Interviewer: The target is the epsilon subunit of F0F1 ATP synthase from the Parcubacteria group, possibly just one domain of it: MNLLQLTVSRVDAPVFDGEVVSVHVPGVAGDMEIMANHEALISPLKAGVIRVDLENGETNRYDIESGTLEISNNHATILI

The starting binder is a nanobody of 117 residues: QVQLAESGGGLVQPGGSLRLSCSASGGWDSIDSIGWYRQAPGKQRELVASIGLGGSGDTNYADSVKGRFTISRDNVEKRVYLEMNNLKPEDTAVYYCNAALPGISYWGQGTQVTVSS

Here is the predicted structure of the unmutated complex.
């Protein structure tokens, strides 16, 4: 199973950092689900919920008002 | 980046038919498959039907809809259709279009289907 490296940060504090199965984000153009090995991407995010699916089957949820998703080299960075 | 738009939902009597349409913009040629999912209140979103956009266009259906629903594609108009026949009250849900690409999938905003007498 290929895992995605995910970092979620606020301007003033880290929120999440680790390997995940997938992350669901509220993209401005529609909801997206990101998994490992996606090509590079930058996408603006709107208000909604980030859902992080972990390898152990647990999920984490973070409410956001806006943000930016960047994917590069199997690393997703979400700045909220 | 792919944007999806669903249409064709509505209110219909049991036994009736509807045709849902999913149009894709911004990346049709990159999409591996498009699927229809549905979500009733208080339930998890479930796959209804899917169709591959490359190659032979393989289809897959949930057992609950086999024989009643048909998924099809139009590569020229860049649309995927779900023809729903013999609709039942348990088919009532918001239906979502999903486009799957390598490492990412995109969702539409959903269209309501209500089957009620």
């Amino acid at each position: 199973m290929n895992l995605l490296q995910l970092t979620v940060s606020r301007v003033d504090a880290p929120v999440f950092d680790g390997e995940v199965v997938s992350v669901h984000v509220p993209g401005v153009a529609g909801d997206m689900e990101i998994m490992a090995n996606h090509e590079a991407l930058i996408s603006p995010l709107k208000a909604g919920v980030i859902r992080v699916d972990l390898e152990n089957g647990e999920t984490n949820r973070y409410d956001i008002e806006s943000g930016t998703l960047e994917i590069s080299n199997n690393h997703a960075t979400i700045l909220i | 980046q792919v944007q999806l738009a669903e249409s064709g939902g509505g209110l219909v009597q049991p036994g009736g038919s509807l045709r849902l349409s999913c149009s894709a913009s911004g990346g049709w040629d990159s999409i591996d498959s498009i699927g229809w999912y549905r979500q009733a209140p208080g339930k998890q979103r479930e796959l209804v039907a899917s169709i591959g956009l490359g190659g032979s266009g393989d289809t897959n259906y949930a057992d609950s809809v086999k024989g009643r629903f048909t998924i099809s594609r139009d590569n020229v108009e860049k649309r995927v259709y779900l023809e729903m026949n013999n609709l039942k009250p348990e088919d009532t849900a918001v239906y979502y279009c999903n486009a799957a690409l390598p490492g990412i999938s995109y969702w539409g905003q959903g269209t309501q289907v209500t089957v009620s007498s």

Where do they meet?

Designer: Mainly along a target strand. Numbering each chain sequentially, the binder's CDR3 residues Gly103 and Ser105 and framework Trp107 form backbone hydrogen bonds with target Met35, Glu33 and Asp31, respectively. Binder Ile104 rests against target Met32, Ile34 and His38, and binder Tyr106 against Met32. Binder Gln1 and Gln3 reach target Ser43 and Ala29. All structures and binding effects here are computed, so they may be mistaken. Each step alters the binder and is compared with the reference, the best design so far.

Interviewer: Would swapping the reference for Gly103Ser with Tyr106Leu improve predicted binding?

Designer: No, a setback. Ser103 keeps the backbone bond to target Met35 and adds contacts with Ala36 and His38. Leu106 still touches target Met32, but binder Gln3 loses target Ala29. The contacts don't clearly explain the drop.

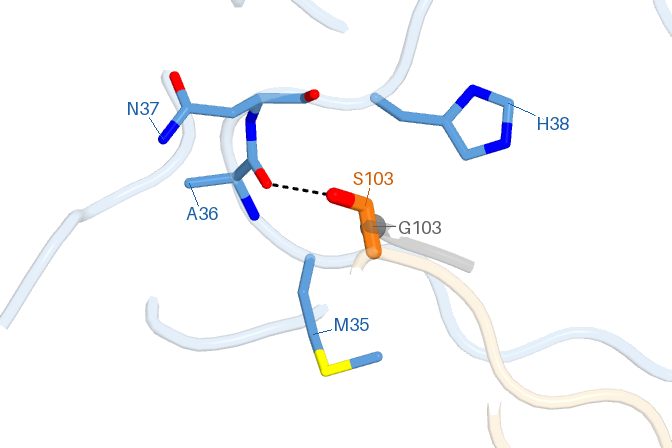
Gly103Ser beside target Met35, Ala36 and His38, with the old side chain gray, the new one orange and target residues blue. Only one of the repeated predictions is pictured each time, with dashes for its possible hydrogen bonds; the discussion ignores those that don't recur across predictions.

Interviewer: What is the modelled consequence of Pro102Arg with Ser105Asn?

Designer: Greatly reduced binding. Pro102 only grazes target His38 in the reference, and Ser105 pairs with Glu33 through its backbone. The variant has no reliable pose, so the cause is unclear.

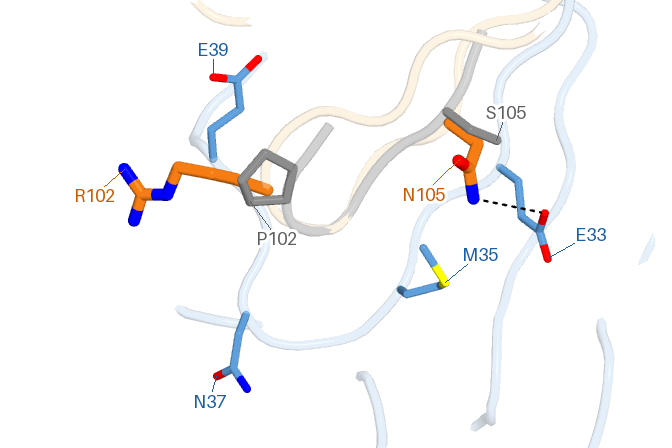
Ser105Asn and Pro102Arg with target Glu33, Met35, Asn37 and Glu39.

Interviewer: Which way does Leu101Thr with Pro102Arg shift predicted affinity?

Designer: Upward, and this becomes the reference. Leu101 has no stable contact, whereas Thr101 hydrogen-bonds to target Glu39. Arg102 bonds to the backbones of target Asn37 and His38, and both lies against Glu39 and pairs with its backbone. Unlike proline, arginine has a backbone NH to donate, which may help. Binder Ile104 also trades target Met32 for Glu39, Leu41 and Ile71. The credit belongs to the pair.

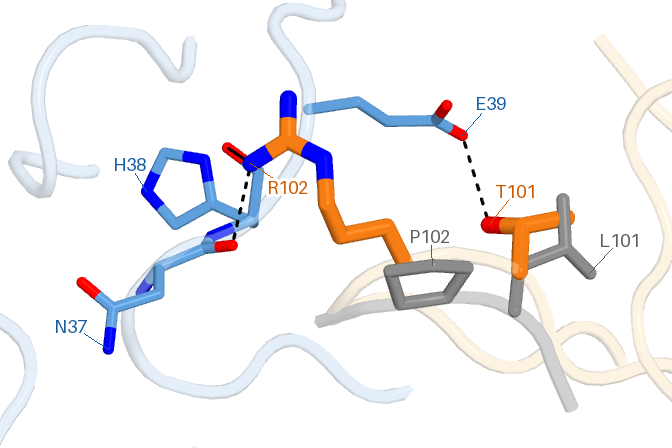
Pro102Arg and Leu101Thr with target Asn37, His38 and Glu39.

Interviewer: Hypothetically, would Arg102Asn with Gly103Ser make the binder better or worse?

Designer: Much worse, by prediction, with no dependable pose. Asparagine may be too short to replace arginine along target Asn37 to Glu39, and serine adds a side chain where glycine bonds to Met35.

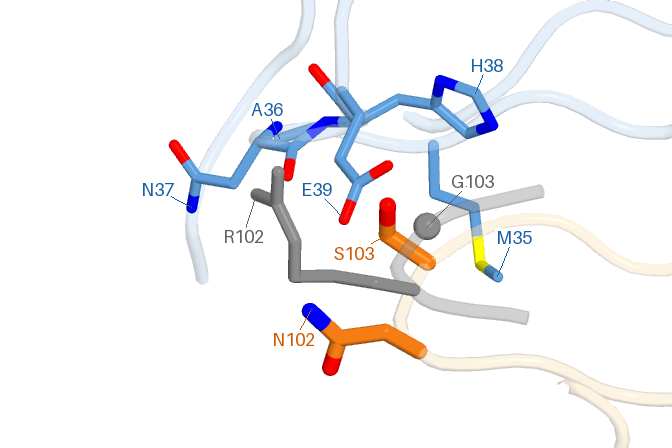
Gly103Ser and Arg102Asn beside target Met35 through Glu39.

Interviewer: Is Ser30Arg with Ser105Asn an improvement or a liability?

Designer: It improves modelled binding, and both substitutions carry forward. In CDR1, Ser30 has no lasting contact, but the long, positive Arg30 reaches target Glu39 and forms a salt bridge. Asn105 keeps the backbone pairing with target Glu33 and adds a hydrogen bond to that residue. Both Asn105 and Arg102 appear in an earlier losing pair, so their effects seem to depend on their surroundings.

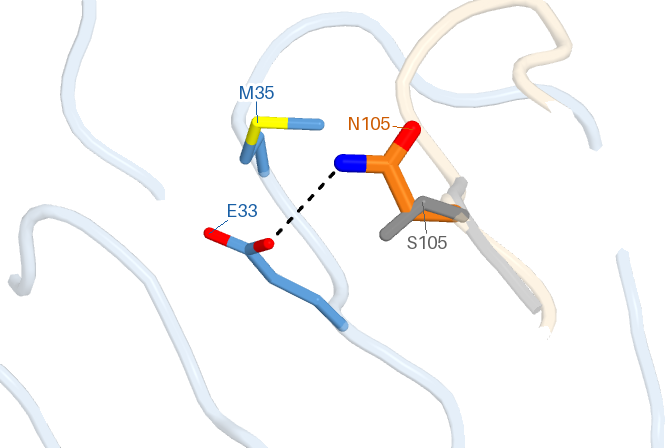
Ser105Asn with target Glu33 and Met35.

Interviewer: If Ile104Val with Tyr106Arg were built, would it beat the reference?

Designer: Probably not; it is predicted to fall far short, and its placement is uncertain. Ile104 sits against target Ile34, Glu39, Leu41 and Ile71, while Tyr106 touches Met32 and by now hydrogen-bonds to Glu39. Valine may underfill that largely hydrophobic patch, and arginine puts a charge beside methionine.

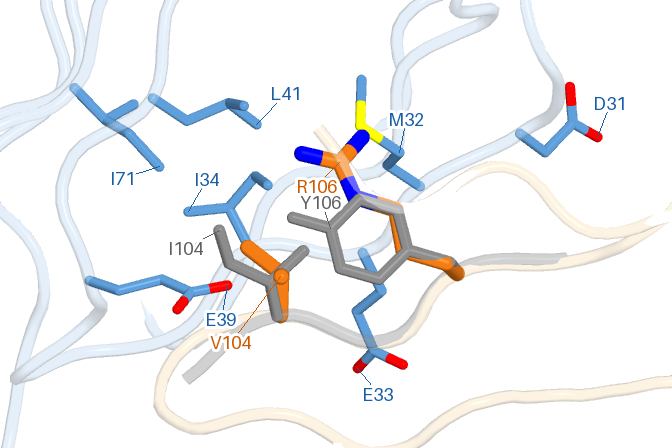
Ile104Val and Tyr106Arg, laid onto the earlier design's pose, with target Met32, Ile34, Glu39, Leu41 and Ile71.

Interviewer: Would moving to Gly103Ile with Asn105Gln improve on the reference?

Designer: No, a large predicted setback, without a credible pose. Both positions pair with the target backbone, at Met35 and Glu33. A branched side chain might crowd the first, and the longer glutamine might misplace the amide at the second.

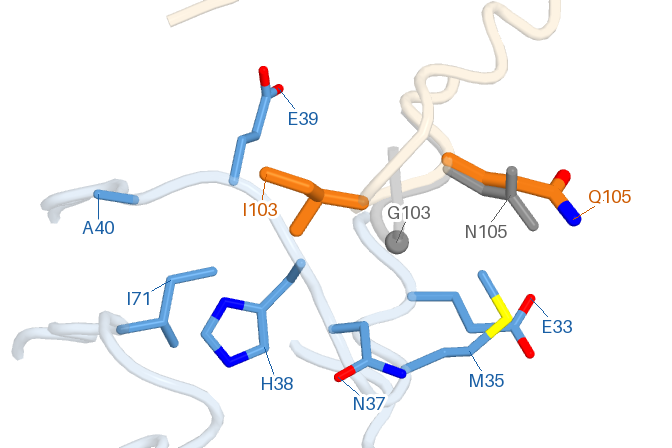
Gly103Ile and Asn105Gln, laid onto the earlier design's pose, with target Glu33, Met35 and His38.

Interviewer: How would you sum up Gly103Leu with Tyr106Phe?

Designer: Sharply reduced binding is expected, and no clear pose emerges. Leucine again adds bulk where glycine meets target Met35. Phenylalanine keeps the ring that touches target Met32 but cannot make tyrosine's hydrogen bond to Glu39. This pair cannot tell us which matters.

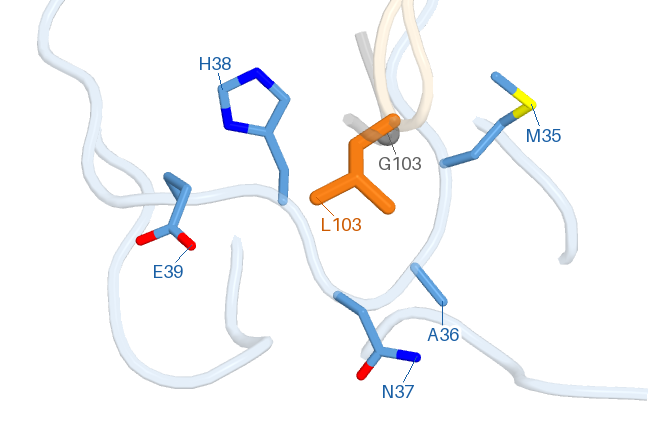
Gly103Leu beside target Met35 through Glu39.

Interviewer: Where does predicted affinity go with Arg102Asn and Tyr106Met?

Designer: Steeply downward, with no trustworthy pose. The variant gives up the arginine lying along target Asn37 to Glu39 and the ring against Met32. Asn102 is now in two such pairs, which casts suspicion on it without isolating it.

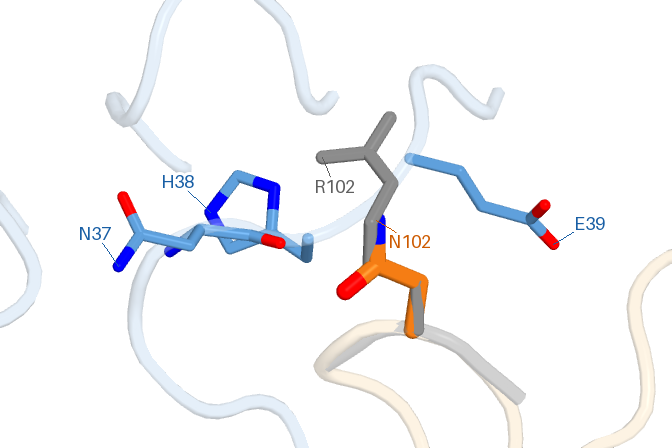
Arg102Asn with target Asn37, His38 and Glu39.

Interviewer: Would Thr101Phe with Tyr106His leave the binder better or worse off?

Designer: Far worse in the prediction, and its position is unresolved. Thr101 and Tyr106 both hydrogen-bond to target Glu39. Phenylalanine is bulky and lacks threonine's hydroxyl, while the smaller, more polar histidine may suit target Met32 less well.

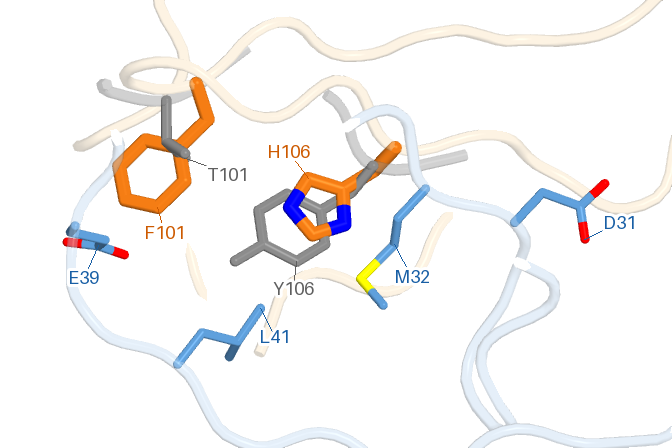
Tyr106His and Thr101Phe with target Met32, Glu39 and Leu41.

Interviewer: Does Asp32Glu with Arg102Ile help, or is it a liability?

Designer: It's a predicted liability. Binder position 32, in CDR1, has no persistent target contact with either side chain. Ile102 merely brushes target Asn37, His38 and Glu39, where arginine makes hydrogen bonds. Losing those bonds is the likelier cause.

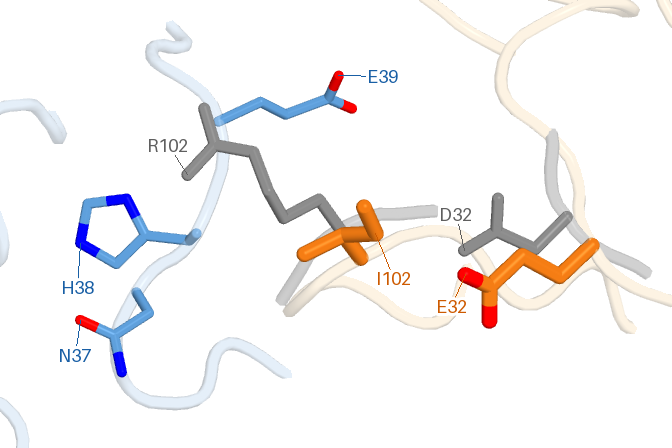
Arg102Ile and Asp32Glu with target Asn37, His38 and Glu39.

Interviewer: Assuming Arg30Lys with Gly103Trp were made, would it outdo the reference?

Designer: Probably not; modelled binding falls far short, with no settled pose. Lysine retains the charge behind Arg30's salt bridge to target Glu39. Tryptophan in place of the glycine at target Met35 is much more drastic, so I suspect crowding there.

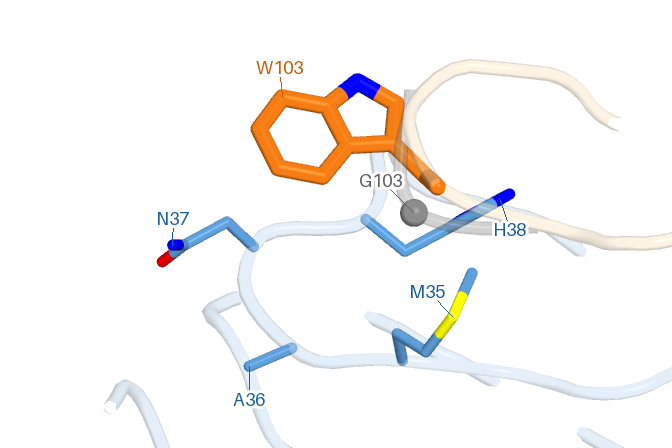
Gly103Trp beside target Met35 through His38.

Interviewer: Would trading the reference for Ile104Glu with Asn105Met be an improvement?

Designer: No, a major computed setback, and the binder cannot be placed reliably. Glutamate would bring negative charge among target Ile34, Leu41 and Ile71 and next to Glu39, probably a poor match. Methionine lacks the amide that Asn105 offers target Glu33.

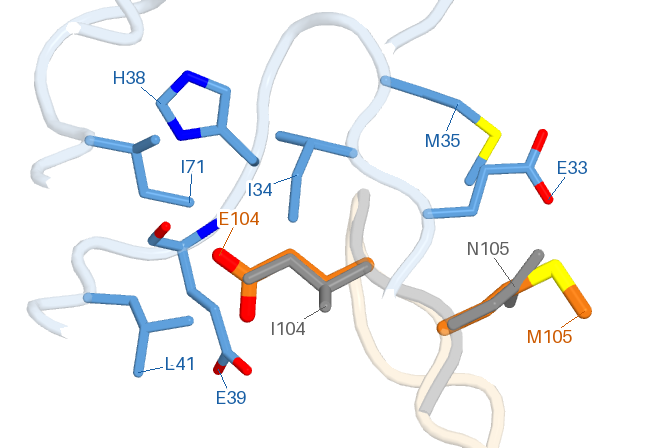
Ile104Glu and Asn105Met, laid onto the earlier design's pose, with target Glu33, Ile34, Glu39, Leu41 and Ile71.

Interviewer: What do Gly103Arg and Ile104Val mean for binding?

Designer: A severe predicted reduction, with no convincing pose. Arginine adds a long side chain at the backbone bond to target Met35, and valine trims the contact with Ile34 and its neighbours. Both echo earlier losing pairs, so either could be responsible.

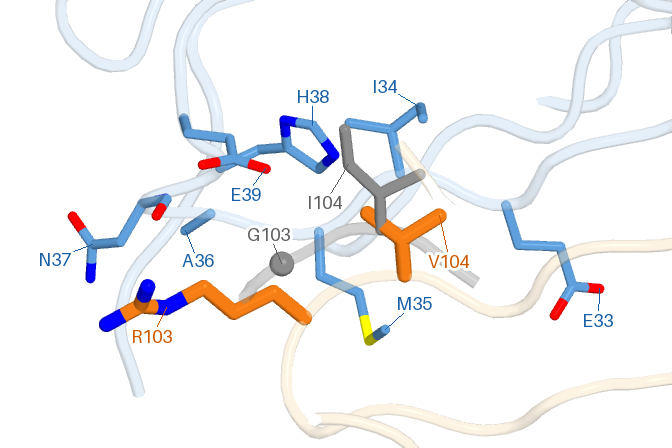
Ile104Val and Gly103Arg beside target Glu33 through Glu39.

Interviewer: In which direction do Ala100Lys and Tyr106Phe move affinity?

Designer: Upward, by prediction, giving a new reference. Phe106 gives up the hydrogen bond to target Glu39 but lies against Leu41 as well as Met32, hydrophobic partners that suit a plain ring. Neither Ala100 nor Lys100 contacts the target consistently, though an indirect effect is possible. This also suggests that Gly103Leu was the trouble in the earlier pair containing Phe106.

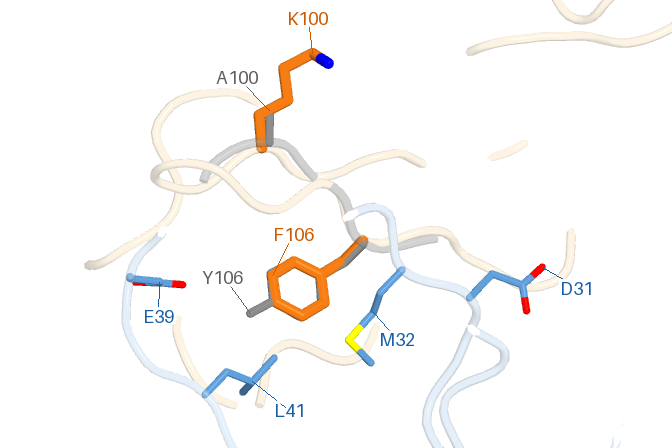
Tyr106Phe and Ala100Lys with target Met32, Glu39 and Leu41.

Interviewer: Would Arg102Phe with Phe106Trp make it a better binder or a worse one?

Designer: Much worse, as modelled. Phe102 touches target Asn37 and keeps the backbone pairing with Glu39, but loses arginine's bonds to the Asn37 and His38 backbones. Trp106 meets the same target residues as before, Met32 and Leu41. The visible loss is at 102, although tryptophan's bulk could contribute.

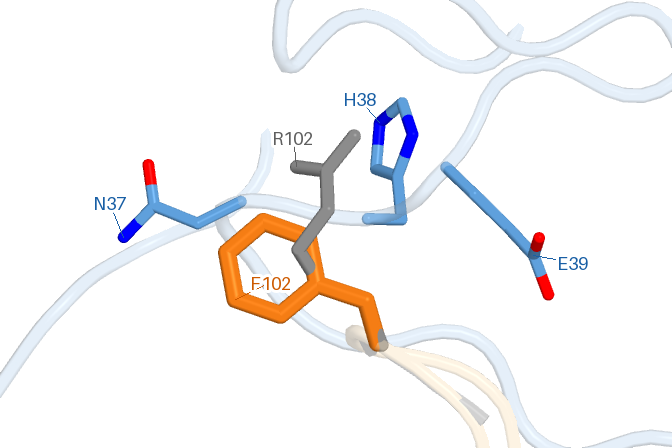
Arg102Phe with target Asn37, His38 and Glu39.

Interviewer: Is Ile104Tyr with Asn105Lys an asset or a liability?

Designer: A serious predicted liability, leaving no well-defined pose. Tyrosine may be too large for isoleucine's place against target Ile34, Leu41 and Ile71. Lysine could in principle pair with target Glu33, but that evidently does not rescue the combination.

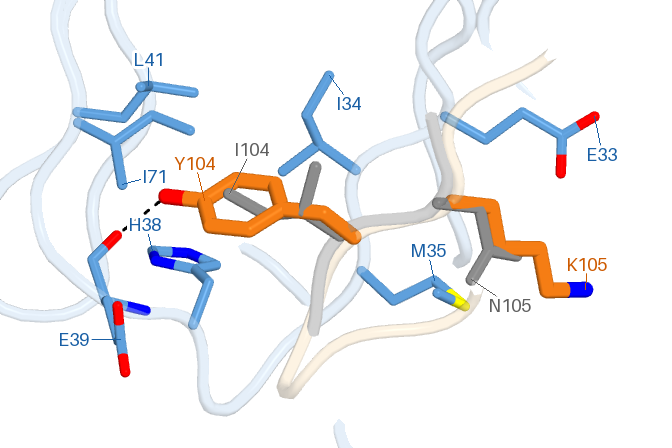
Ile104Tyr and Asn105Lys with target Glu33, Ile34, Leu41 and Ile71.

Interviewer: Would a binder built with Thr101Val and Asn105Ser beat the reference?

Designer: Probably not; the prediction puts it far behind. Valine has threonine's shape without the hydroxyl, and it touches target Glu39 with no hydrogen bond. Ser105 keeps only the backbone pairing with target Glu33. Binder Arg102 loses its bond to target His38, and both it and Ile104 lose their packing against Glu39, with Ile104 now touching His38. I infer that these small polar groups help seat the whole loop.

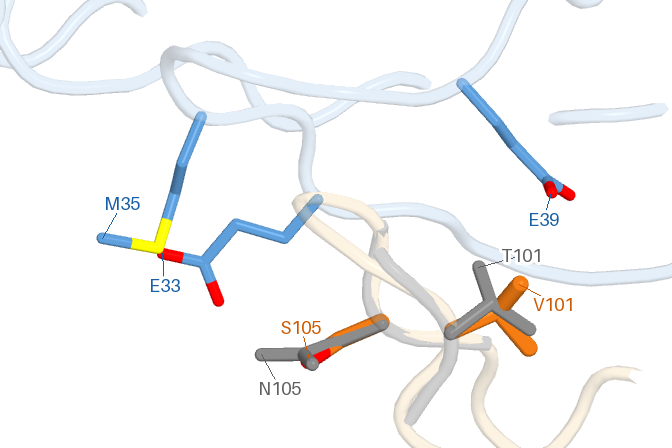
Asn105Ser and Thr101Val with target Glu33, Met35 and Glu39.

Interviewer: Would replacing the reference with Arg102Pro and Phe106Glu improve binding?

Designer: No, a large setback is predicted, with no reliable placement. Proline lacks both the backbone NH and the side chain that arginine presents to target Asn37 through Glu39. Glutamate replaces the ring against target Met32 and Leu41 with a charge, which probably suits neither.

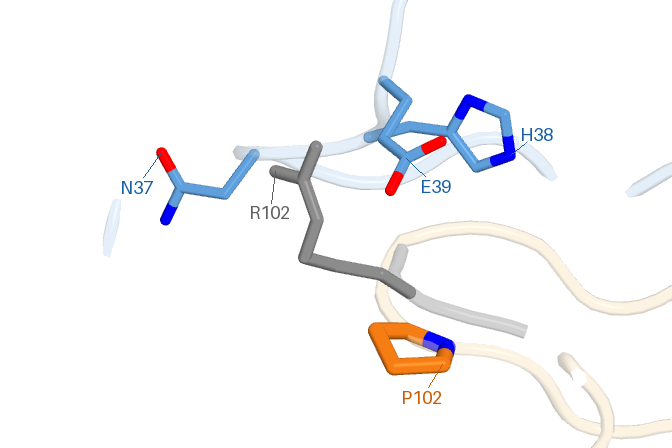
Arg102Pro with target Asn37, His38 and Glu39.

Interviewer: Which design comes out best?

Designer: The one carrying Ser30Arg, Ala100Lys, Leu101Thr, Pro102Arg, Ser105Asn and Tyr106Phe. Its predicted binding is far better than that of the starting design, with moderate confidence in the interface.

Its sequence is: QVQLAESGGGLVQPGGSLRLSCSASGGWDRIDSIGWYRQAPGKQRELVASIGLGGSGDTNYADSVKGRFTISRDNVEKRVYLEMNNLKPEDTAVYYCNAKTRGINFWGQGTQVTVSS

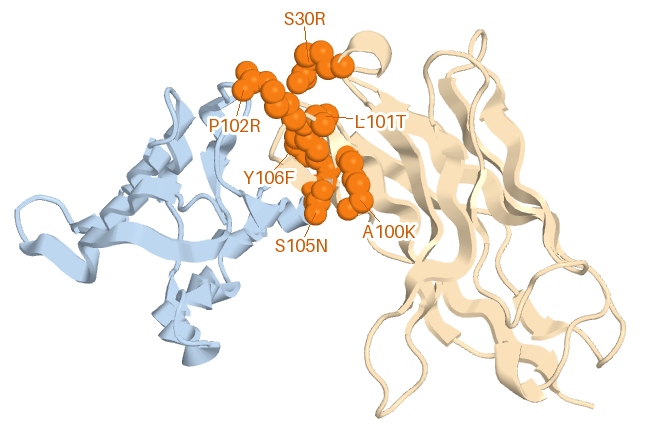
The whole final complex, with the target pale blue, the binder pale orange and side chains that differ from the start as orange spheres.

Interviewer: So what does this target want from a binder?

Designer: The predictions favor backbone pairing from binder Gly103, Asn105 and Trp107 to target Met35, Glu33 and Asp31, with asparagine adding its own bond to Glu33. Around target Glu39 they favor hydrogen-bond donors and positive charge on the binder: Arg30 for a salt bridge, Thr101 for its hydroxyl, and Arg102, which also reaches the Asn37 and His38 backbones. They favor hydrophobic side chains nearby, with binder Ile104 against target Ile34, Leu41 and Ile71, and Phe106 against Met32 and Leu41. Lys100 is retained without a clear role.

Substitutions always come in pairs, so each preference is an inference. Still, the predictions argue against adding a side chain at binder position 103, resizing Ile104, putting charge at 104 or 106, or giving up the hydrogen bonds of Thr101, Arg102 and Asn105.